The target is a transglycosylase from Alphaproteobacteria, possibly one domain of a larger protein.

Its sequence is: MGKVLAACIFMAAQTYGLPPAVLLGIYQIEAGRVGQEVGPNRNGSYDLGPMQINTIWVPELAAQWGVSAGTARHWLRDDPCTNVGVAAWILRTHLDETNDLSRAIAQYHSRTPHIGNGYKYRVIASMKKHGLVKTTR

The binder is a nanobody that starts as: QVQLVESGGGLVQAGGSLRLSCAASGSISGVLIMGWYRQAPGKQRELVAAITVSGKTNYADSVKGRFTISRDNAKNTVYLQMNSLKPGDTAVYYCNLRMLPNGKRYSYWGQGTQVTVSS

Co-folded model of the target and the binder:
Amino acid sequence: MGKVLAACIFMAAQTYGLPPAVLLGIYQIEAGRVGQEVGPNRNGSYDLGPMQINTIWVPELAAQWGVSAGTARHWLRDDPCTNVGVAAWILRTHLDETNDLSRAIAQYHSRTPHIGNGYKYRVIASMKKHGLVKTTR
Amino acid sequence: QVQLVESGGGLVQAGGSLRLSCAASGSISGVLIMGWYRQAPGKQRELVAAITVSGKTNYADSVKGRFTISRDNAKNTVYLQMNSLKPGDTAVYYCNLRMLPNGKRYSYWGQGTQVTVSS
């Protein structure tokens, strides 16, 4: 992981009041690169950049940023801190709704419980594998 | 909290130049998008230019080629270089700091700086 991307993750975590370890775990599962587009998905969407942000978010982001959909899409794909910041915002949104970080991680991927929980367990397993979760006995 | 302070406005003749500055206090690094908006009397506030932390930019069509947005992340400052000014550029210019869709918590505005372009 590059120094710029790591800095983006820690800054996003601080900005949205999230554990950096969770954002790192999501990044490890998504495994995207700056400038990457993956797709099409079944619904015709693409996943963009390091955190693999789905293009379904582009219209809302364009409206919030006051830019075109094309500009918002390109910033998501090519600007590492914009990409990570969007991921952090999505996670914070779910955390605000659920008031439960574990459930928020699941919902980050899918609101369908068995699908989201599978993702959550993969994120947590990755965090444990990389020493991002402290377990003291 | 973030506070935004604009400076550099004033009266200028058509064809002239001004450089606006917006200094932010507090932690604004990372995922923040900074921009300039303007509002003429009786009109709605409109986007002029926006810039990401890595320097990606966007401009309103009415200012492309004449205005340049830039930022200095070390100083937490965004600049708007305005060249070839026209009377239609007369407005109060507001600095804006935006975060993603829940902008209420992370959307901040300066108090504005007047730009008046005389013919």
């Amino acid at each position: 992981m590059g120094k710029v991307l790591a800095a983006c993750i820690f800054m996003a975590a601080q900005t949205y009041g999230l554990p950096p370890a969770v954002l790192l775990g999501i990044y490890q599962i998504e495994a995207g690169r700056v400038g990457q587009e993956v797709g099409p998905n079944r619904n015709g969407s693409y996943d963009l950049g390091p955190m693999q942000i789905n293009t379904i978010w582009v219209p809302e982001l364009a409206a919030q940023w006051g830019v075109s959909a094309g500009t918002a899409r390109h910033w998501l794909r090519d600007d590492p801190c914009t990409n990570v910041g969007v991921a952090a915002w999505i996670l914070r949104t779910h955390l605000d709704e659920t008031n439960d970080l574990s459930r928020a991680i699941a919902q980050y991927h899918s609101r369908t419980p068995h699908i989201g929980n599978g993702y959550k367990y993969r994120v947590i397993a990755s965090m444990k594998k990389h020493g991002l979760v402290k377990t003291t006995r | 909290q973030v506070q935004l302070v604009e400076s550099g406005g004033g009266l200028v003749q058509a064809g002239g130049s001004l450089r606006l500055s917006c200094a932010a206090s507090g932690s604004i690094s990372g995922v923040l998008i900074m921009g300039w908006y303007r509002q003429a009397p009786g009109k709605q506030r409109e986007l002029v230019a926006a810039i990401t932390v890595s320097g990606k930019t966007n401009y309103a069509d009415s200012v492309k080629g004449r205005f340049t947005i830039s930022r200095d992340n070390a100083k937490n400052t965004v600049y708007l270089q305005m060249n070839s000014l026209k009377p239609g550029d007369t407005a109060v210019y507001y600095c804006n700091l935006r975060m993603l869709p829940n902008g209420k918590r992370y959307s901040y505005w300066g108090q504005g700086t007047q730009v008046t372009v005389s013919s």

The site is mostly helical, with the target's W65, W75 and W89 lying among aliphatic and polar neighbors, including the acidic D78 and D79. Numbering runs sequentially along each chain, with no antibody scheme, and every substitution is in the binder. All structures and outcomes here are computed, and none has been confirmed by experiment. Each variant is compared with the parent sequence, the best so far, which changes only when a variant beats it.

Is a variant with S to D at position 29 and L to F at position 100 worth synthesizing? S29 in CDR1 grazes the target's M11 and T15, while L100 in CDR3 rests on its W65, G85 and V86. No, it is predicted to bind worse. No reliable pose emerges, so we can only suspect that the ring is too bulky or the charge unwelcome.

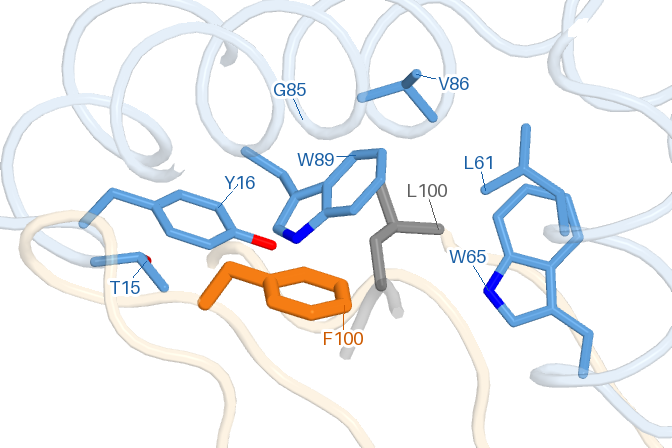
L to F at position 100, laid onto the parent's pose near the target's W65, G85 and V86, with the old side chain gray, the new one orange and target residues blue. Dashes in these pictures mark polar contacts in a single prediction; a bond that most other predictions lack is treated as absent in the text.

What do G to D at position 30, R to N at 98 and G to R at 103 do to the strength of the complex? G30 brushes the target's M11, R98 lies against its W65 and hydrogen bonds to that backbone, and G103 has no lasting partner. They are predicted to weaken it. The binder's placement becomes uncertain, perhaps because asparagine lacks arginine's reach.

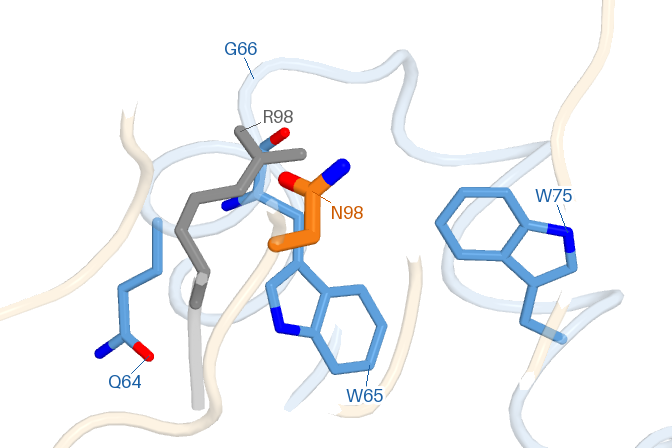
R to N at position 98, with the target's Q64, W65 and W75.

Would R to Q at position 98 and P to L at 101 compromise the binder's hold? R98 engages the target's W65, and P101 nestles against its L61, Q64 and W89. Yes, they are expected to. Again the pose is unresolved; losing either arginine's bond or proline's rigidity could unsettle CDR3.

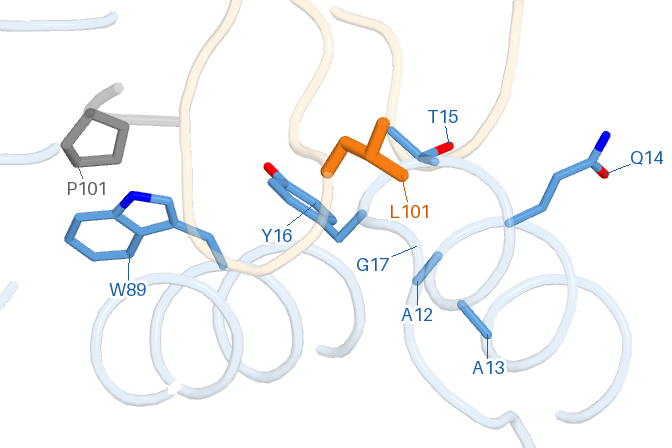
P to L at position 101, laid onto the parent's pose, with the target's T15, Y16 and W89.

How do K to L at position 56, N to D at 58 and G to S at 103 change binding? In CDR2, K56 leans on the target's D78 and N58 on its T71 and W75, while G103 is free. They boost predicted binding, and this variant becomes the parent sequence. L56 spreads across the target's W75, D78 and D79, D58 adds a hydrogen bond to T71, and S103 stays unengaged. Broader packing and the new bond plausibly share the credit.

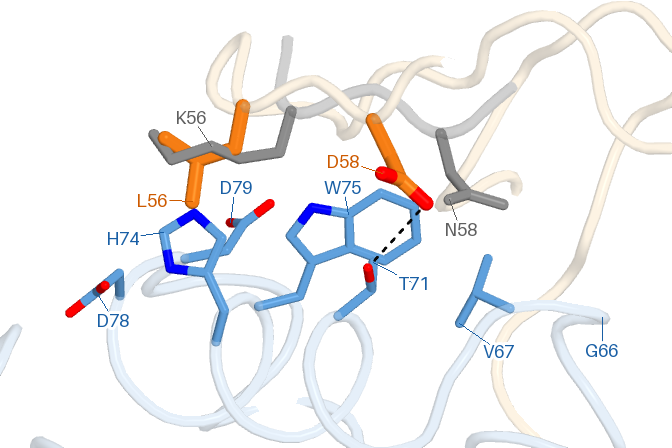
K to L at position 56 and N to D at 58, with the target's T71, W75, D78 and D79.

Could S to P at position 54, L to Q at 56 and D to P at 58 tighten binding? S54 hydrogen bonds to the target's D79, L56 covers its W75, D78 and D79, and D58 bonds to its T71. No, predicted binding falls sharply. No dependable pose remains. Proline cannot make those side-chain bonds and may distort CDR2.

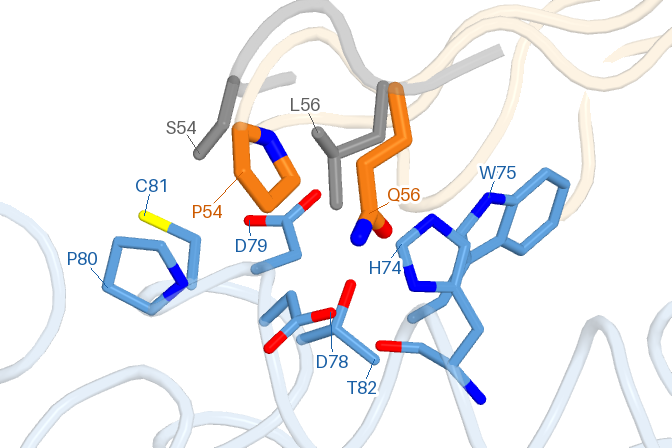
S to P at position 54 and L to Q at 56, laid onto the parent's pose, with the target's W75, D78 and D79.

Is L to Y at position 32 with D to L at 58 worth making? L32 sits against the target's W65, C81 and T82, and D58 touches its T71 and W75. No, the variant is expected to bind worse. The binder shifts, Y32 finds no stable partner, and L58 keeps the packing without the hydrogen bond. Either loss could be responsible.

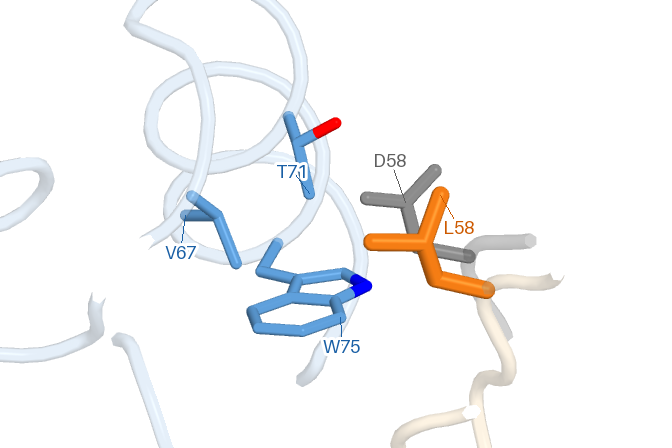
D to L at position 58, with the target's V67, T71 and W75.

What do N to G at position 102 and R to P at 105 do to the complex? N102 only skims the target's W89, and R105 makes no consistent contact. They are predicted to strengthen it, and both pass into the parent sequence. The G102 backbone hydrogen bonds to the target's Q64, and P101 gains packing against its L61 and V86. Glycine may permit a closer turn, while P105, still without a partner, may stiffen the loop.

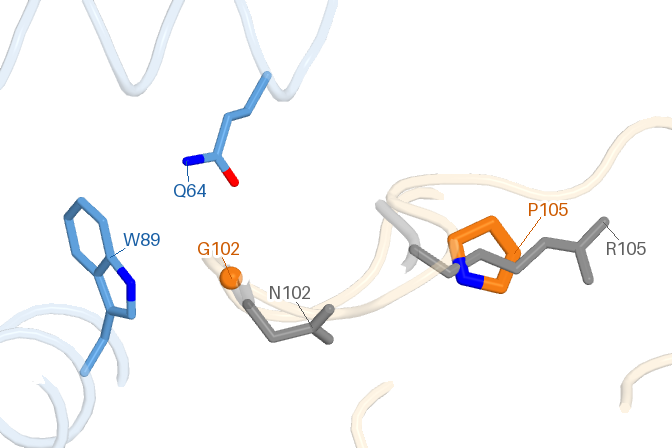
N to G at position 102 and R to P at 105, with the target's Q64 and W89.

Would L to V at position 32 and L to R at 56 loosen the grip? L32 meets the target's W65, C81 and T82, and L56 its W75, D78 and D79. Yes, the predicted loss is large. V32 hardly reaches W65 and T82, while R56 bonds to the D78 backbone but leaves W75. Arginine looks attractive beside two aspartates, yet its bond apparently cannot offset the lost packing.

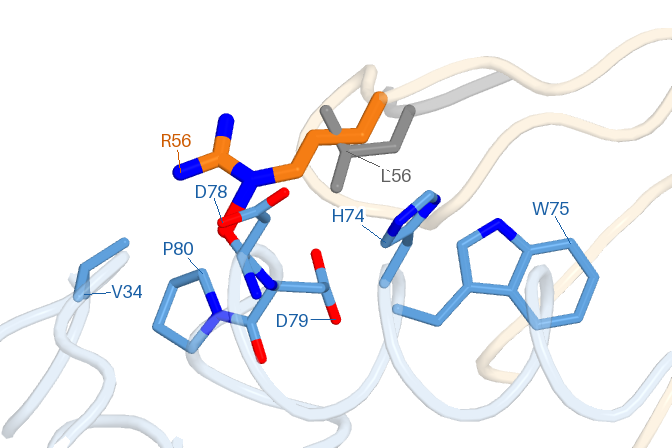
L to R at position 56, with the target's W75, D78 and D79.

How does binding respond to L to R at position 56, P to R at 101 and G to N at 102? L56 lies over the target's W75, D78 and D79. P101 contacts its L61, W65, V86 and W89 and bonds through the backbone to Y16, as G102 does to Q64. Predicted binding erodes badly. R56 keeps its neighbors and bonds to the D78 backbone, but R101 and N102 make only glancing contacts, and the displaced binder loses its L32 packing. That points toward the CDR3 substitutions.

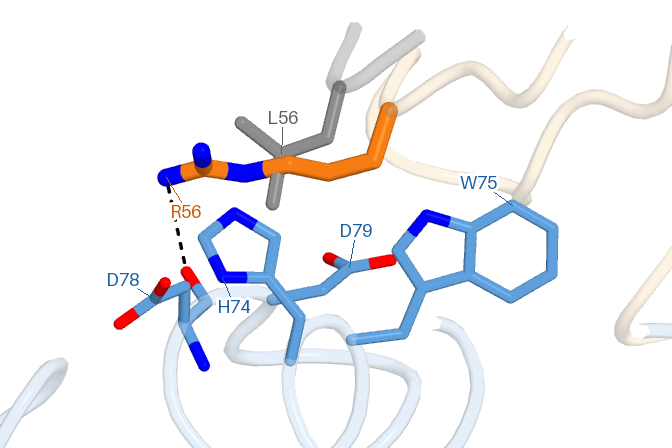
L to R at position 56, with the target's H74, W75, D78 and D79.

Could I to F at position 33 and T to Y at 52 improve the hold? I33 touches the target's W65 and W75, and T52 touches its W75 and hydrogen bonds to D79. No, binding is expected to drop steeply. The model settles on no clear pose, possibly because the two rings crowd a closely fitted surface.

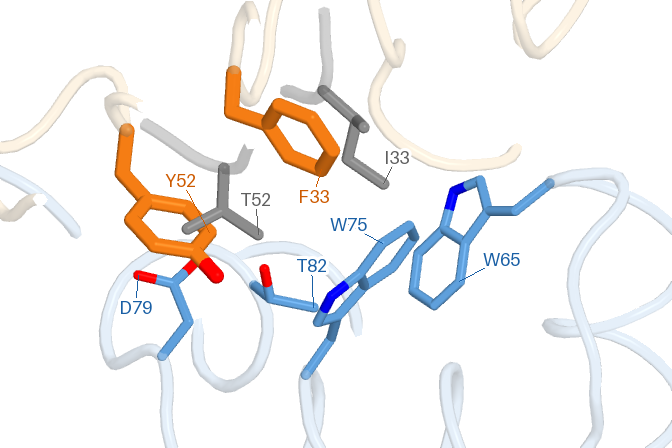
I to F at position 33 and T to Y at 52, with the target's W65, W75 and D79.

Would L to I at position 100 with P to R at 101 merit synthesis? L100 now lies on the target's T15, Y16 and G85, and P101 sits between its L61, W65, V86 and W89. No, the variant is predicted to bind far worse. In a shifted pose, I100 bonds through its backbone to the target's Y16 and meets Q64, W65 and W89, R101 scarcely touches Y16, and the binder's L32 comes away. A long, charged side chain seems ill suited to proline's hydrophobic seat.

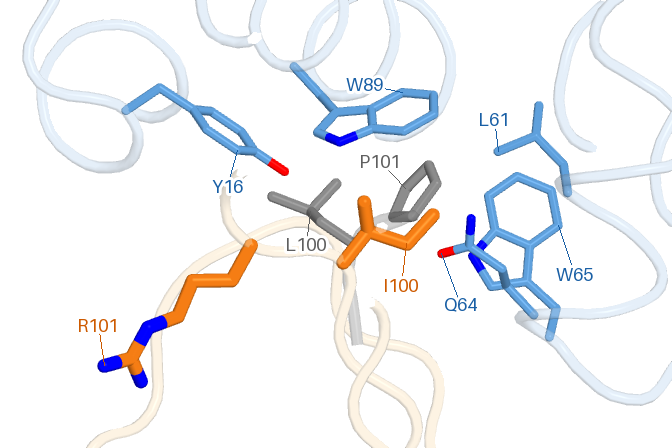
L to I at position 100 and P to R at 101, with the old binder laid onto the new pose beside the target's Y16, W65 and W89.

What happens to the complex with L to W at position 32 and G to S at 102? L32 fits against the target's W65, C81 and T82, and the G102 backbone bonds to its Q64. It weakens greatly in the prediction. W32 holds no lasting contact, and S102 loses the bond. Tryptophan may be too large, and serine may resist the turn that glycine allows.

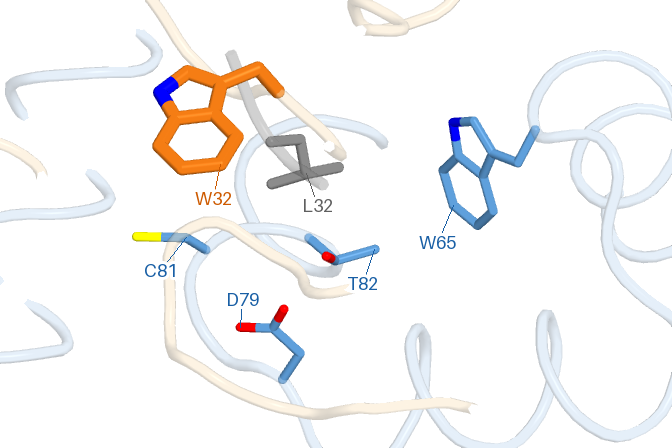
L to W at position 32, with the target's W65, C81 and T82.

Would I to V at position 33, P to Y at 101 and G to N at 102 compromise the hold? I33 contacts the target's W65 and W75, P101 its hydrophobic patch around W89, and G102 its Q64. Yes, the predicted damage is severe. V33 keeps both tryptophans, but the binder moves, Y101 ends up on the target's T15, and N102 just brushes R92. The altered CDR3 tip is the likelier cause.

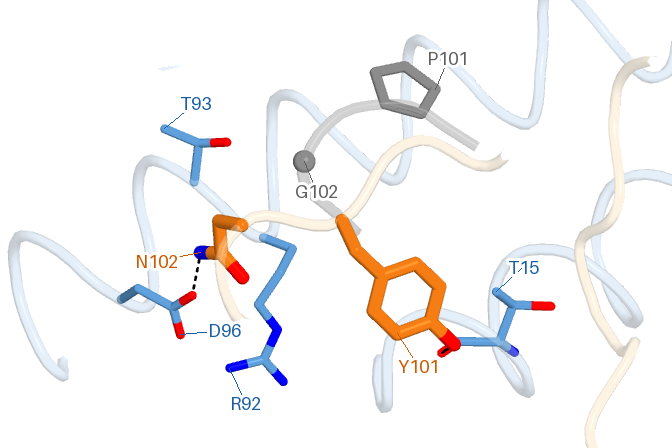
P to Y at position 101 and G to N at 102, with the old binder laid onto the new pose near the target's T15 and R92.

How do S to T at position 29 and S to N at 107 affect binding? Neither serine has a steady partner in this parent. They raise predicted binding, and both join the parent sequence. T29 grazes the target's T15, and N107 hydrogen bonds to its W65 backbone. The binder's D58 gains bonds to the target's H74 and W75, although some contacts elsewhere fade, including I33 with W65. Asparagine's longer reach may help, but it is not tested alone.

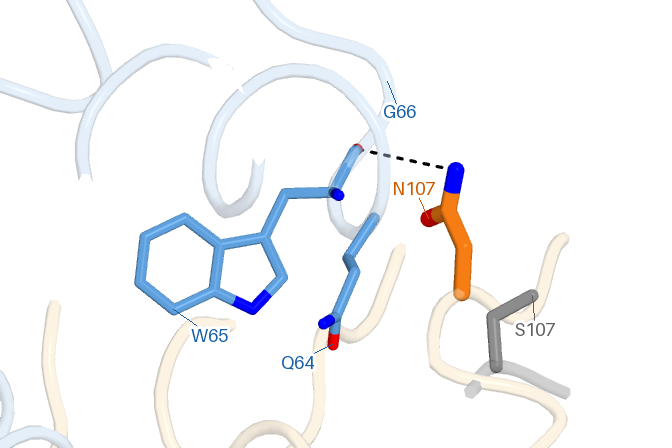
S to N at position 107, with the target's Q64, W65 and G66.

Could I to V at position 28 and L to N at 32 strengthen binding? I28 stays off the target, while L32 presses on its W65, C81 and T82. No, they are expected to reduce it greatly. Neither new residue makes a stable contact, though the binder's V31 reaches the target's M11 and C81. Polar asparagine is probably a poor substitute for leucine's nonpolar surface.

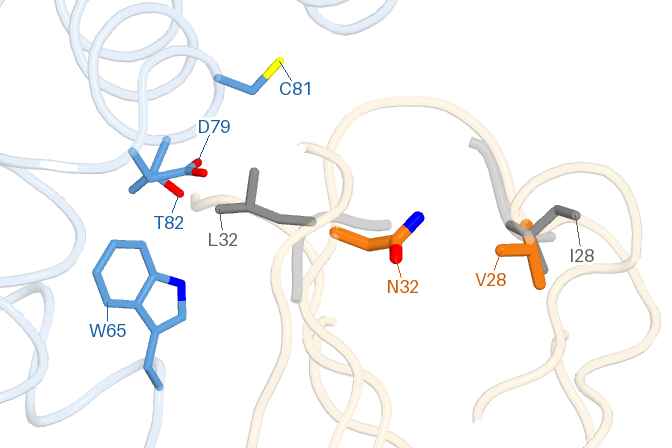
I to V at position 28 and L to N at 32, with the target's W65, C81 and T82.

Is M to Q at position 99 with P to A at 101 worth synthesizing? The M99 backbone bonds to the target's W65, while P101 bonds to its Y16 and rests on L61 and W89. No, its computed binding is much weaker. Q99 loses its bond, A101 keeps Y16 and W89 but gives up L61, and the pose moves, pulling the binder's L32 away. A less firmly shaped CDR3 could explain this.

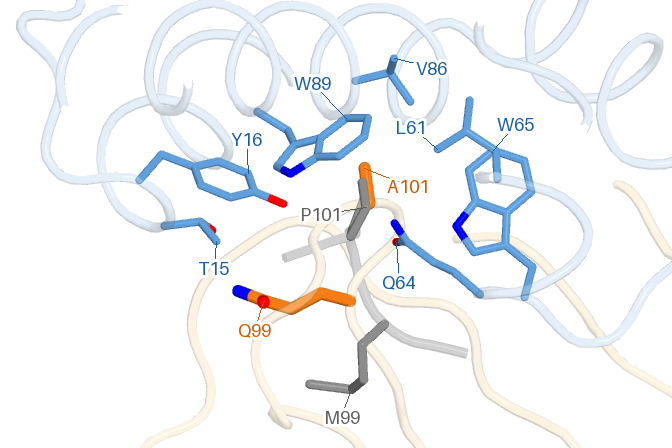
M to Q at position 99 and P to A at 101, with the target's Y16, L61, W65 and W89.

What do I to V at position 28 and P to A at 101 do to the complex? I28 has no regular partner, and P101 engages the target's Y16, L61 and W89. They are predicted to weaken it greatly. V28 remains unengaged, A101 retains only W89, and the binder's D58 loses its bonds to the target's H74 and W75. Losing the proline ring is the likelier cause, though an indirect effect of V28 remains possible.

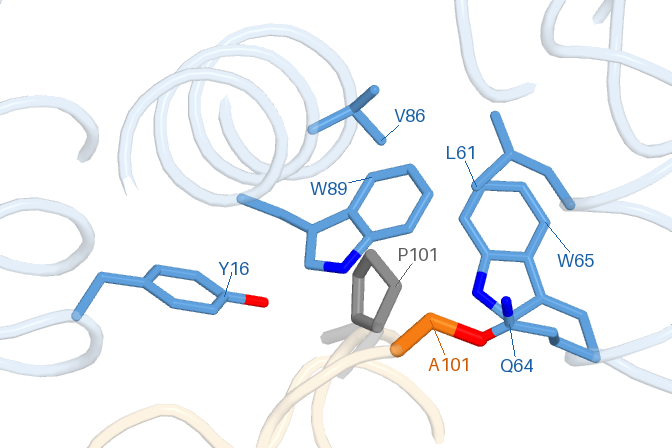
P to A at position 101, with the target's Y16, L61 and W89.

The best design therefore carries T29, L56, D58, G102, S103, P105 and N107. It is predicted to bind far better than the start, with moderate confidence in its interface.

Its sequence is: QVQLVESGGGLVQAGGSLRLSCAASGSITGVLIMGWYRQAPGKQRELVAAITVSGLTDYADSVKGRFTISRDNAKNTVYLQMNSLKPGDTAVYYCNLRMLPGSKPYNYWGQGTQVTVSS

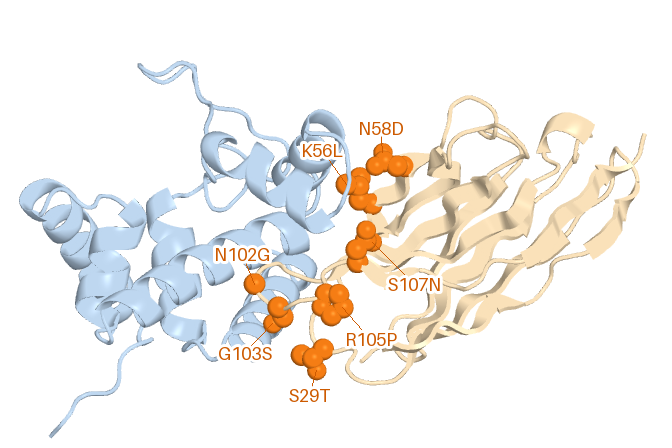
The whole final complex, with the target pale blue, the binder pale orange and the side chains that differ from the start as orange spheres.

What, then, does this target want? Since substitutions always come in groups, each preference is an inference. In CDR1, the predictions favor leucine at 32 against the target's W65, C81 and T82, and an aliphatic residue at 33 against W75. In CDR2, they favor small hydroxyl side chains at 52 and 54 bonding to the target's D79, valine at 53 on C81, leucine at 56 over H74, D78 and D79, and aspartate at 58 bonding to H74 and W75.

In CDR3, they favor R98, M99 and N107 hydrogen bonding to the target's W65, L100 on its T15, Y16 and G85, and a P101–G102 turn that packs against its L61 and W89 and offers backbone bonds to Y16 and Q64. They disfavor variants that put aromatic rings at 32, 33, 52 or 100, shorten L32 or R98, trade L56 for arginine, introduce prolines into CDR2, or replace either residue of that turn.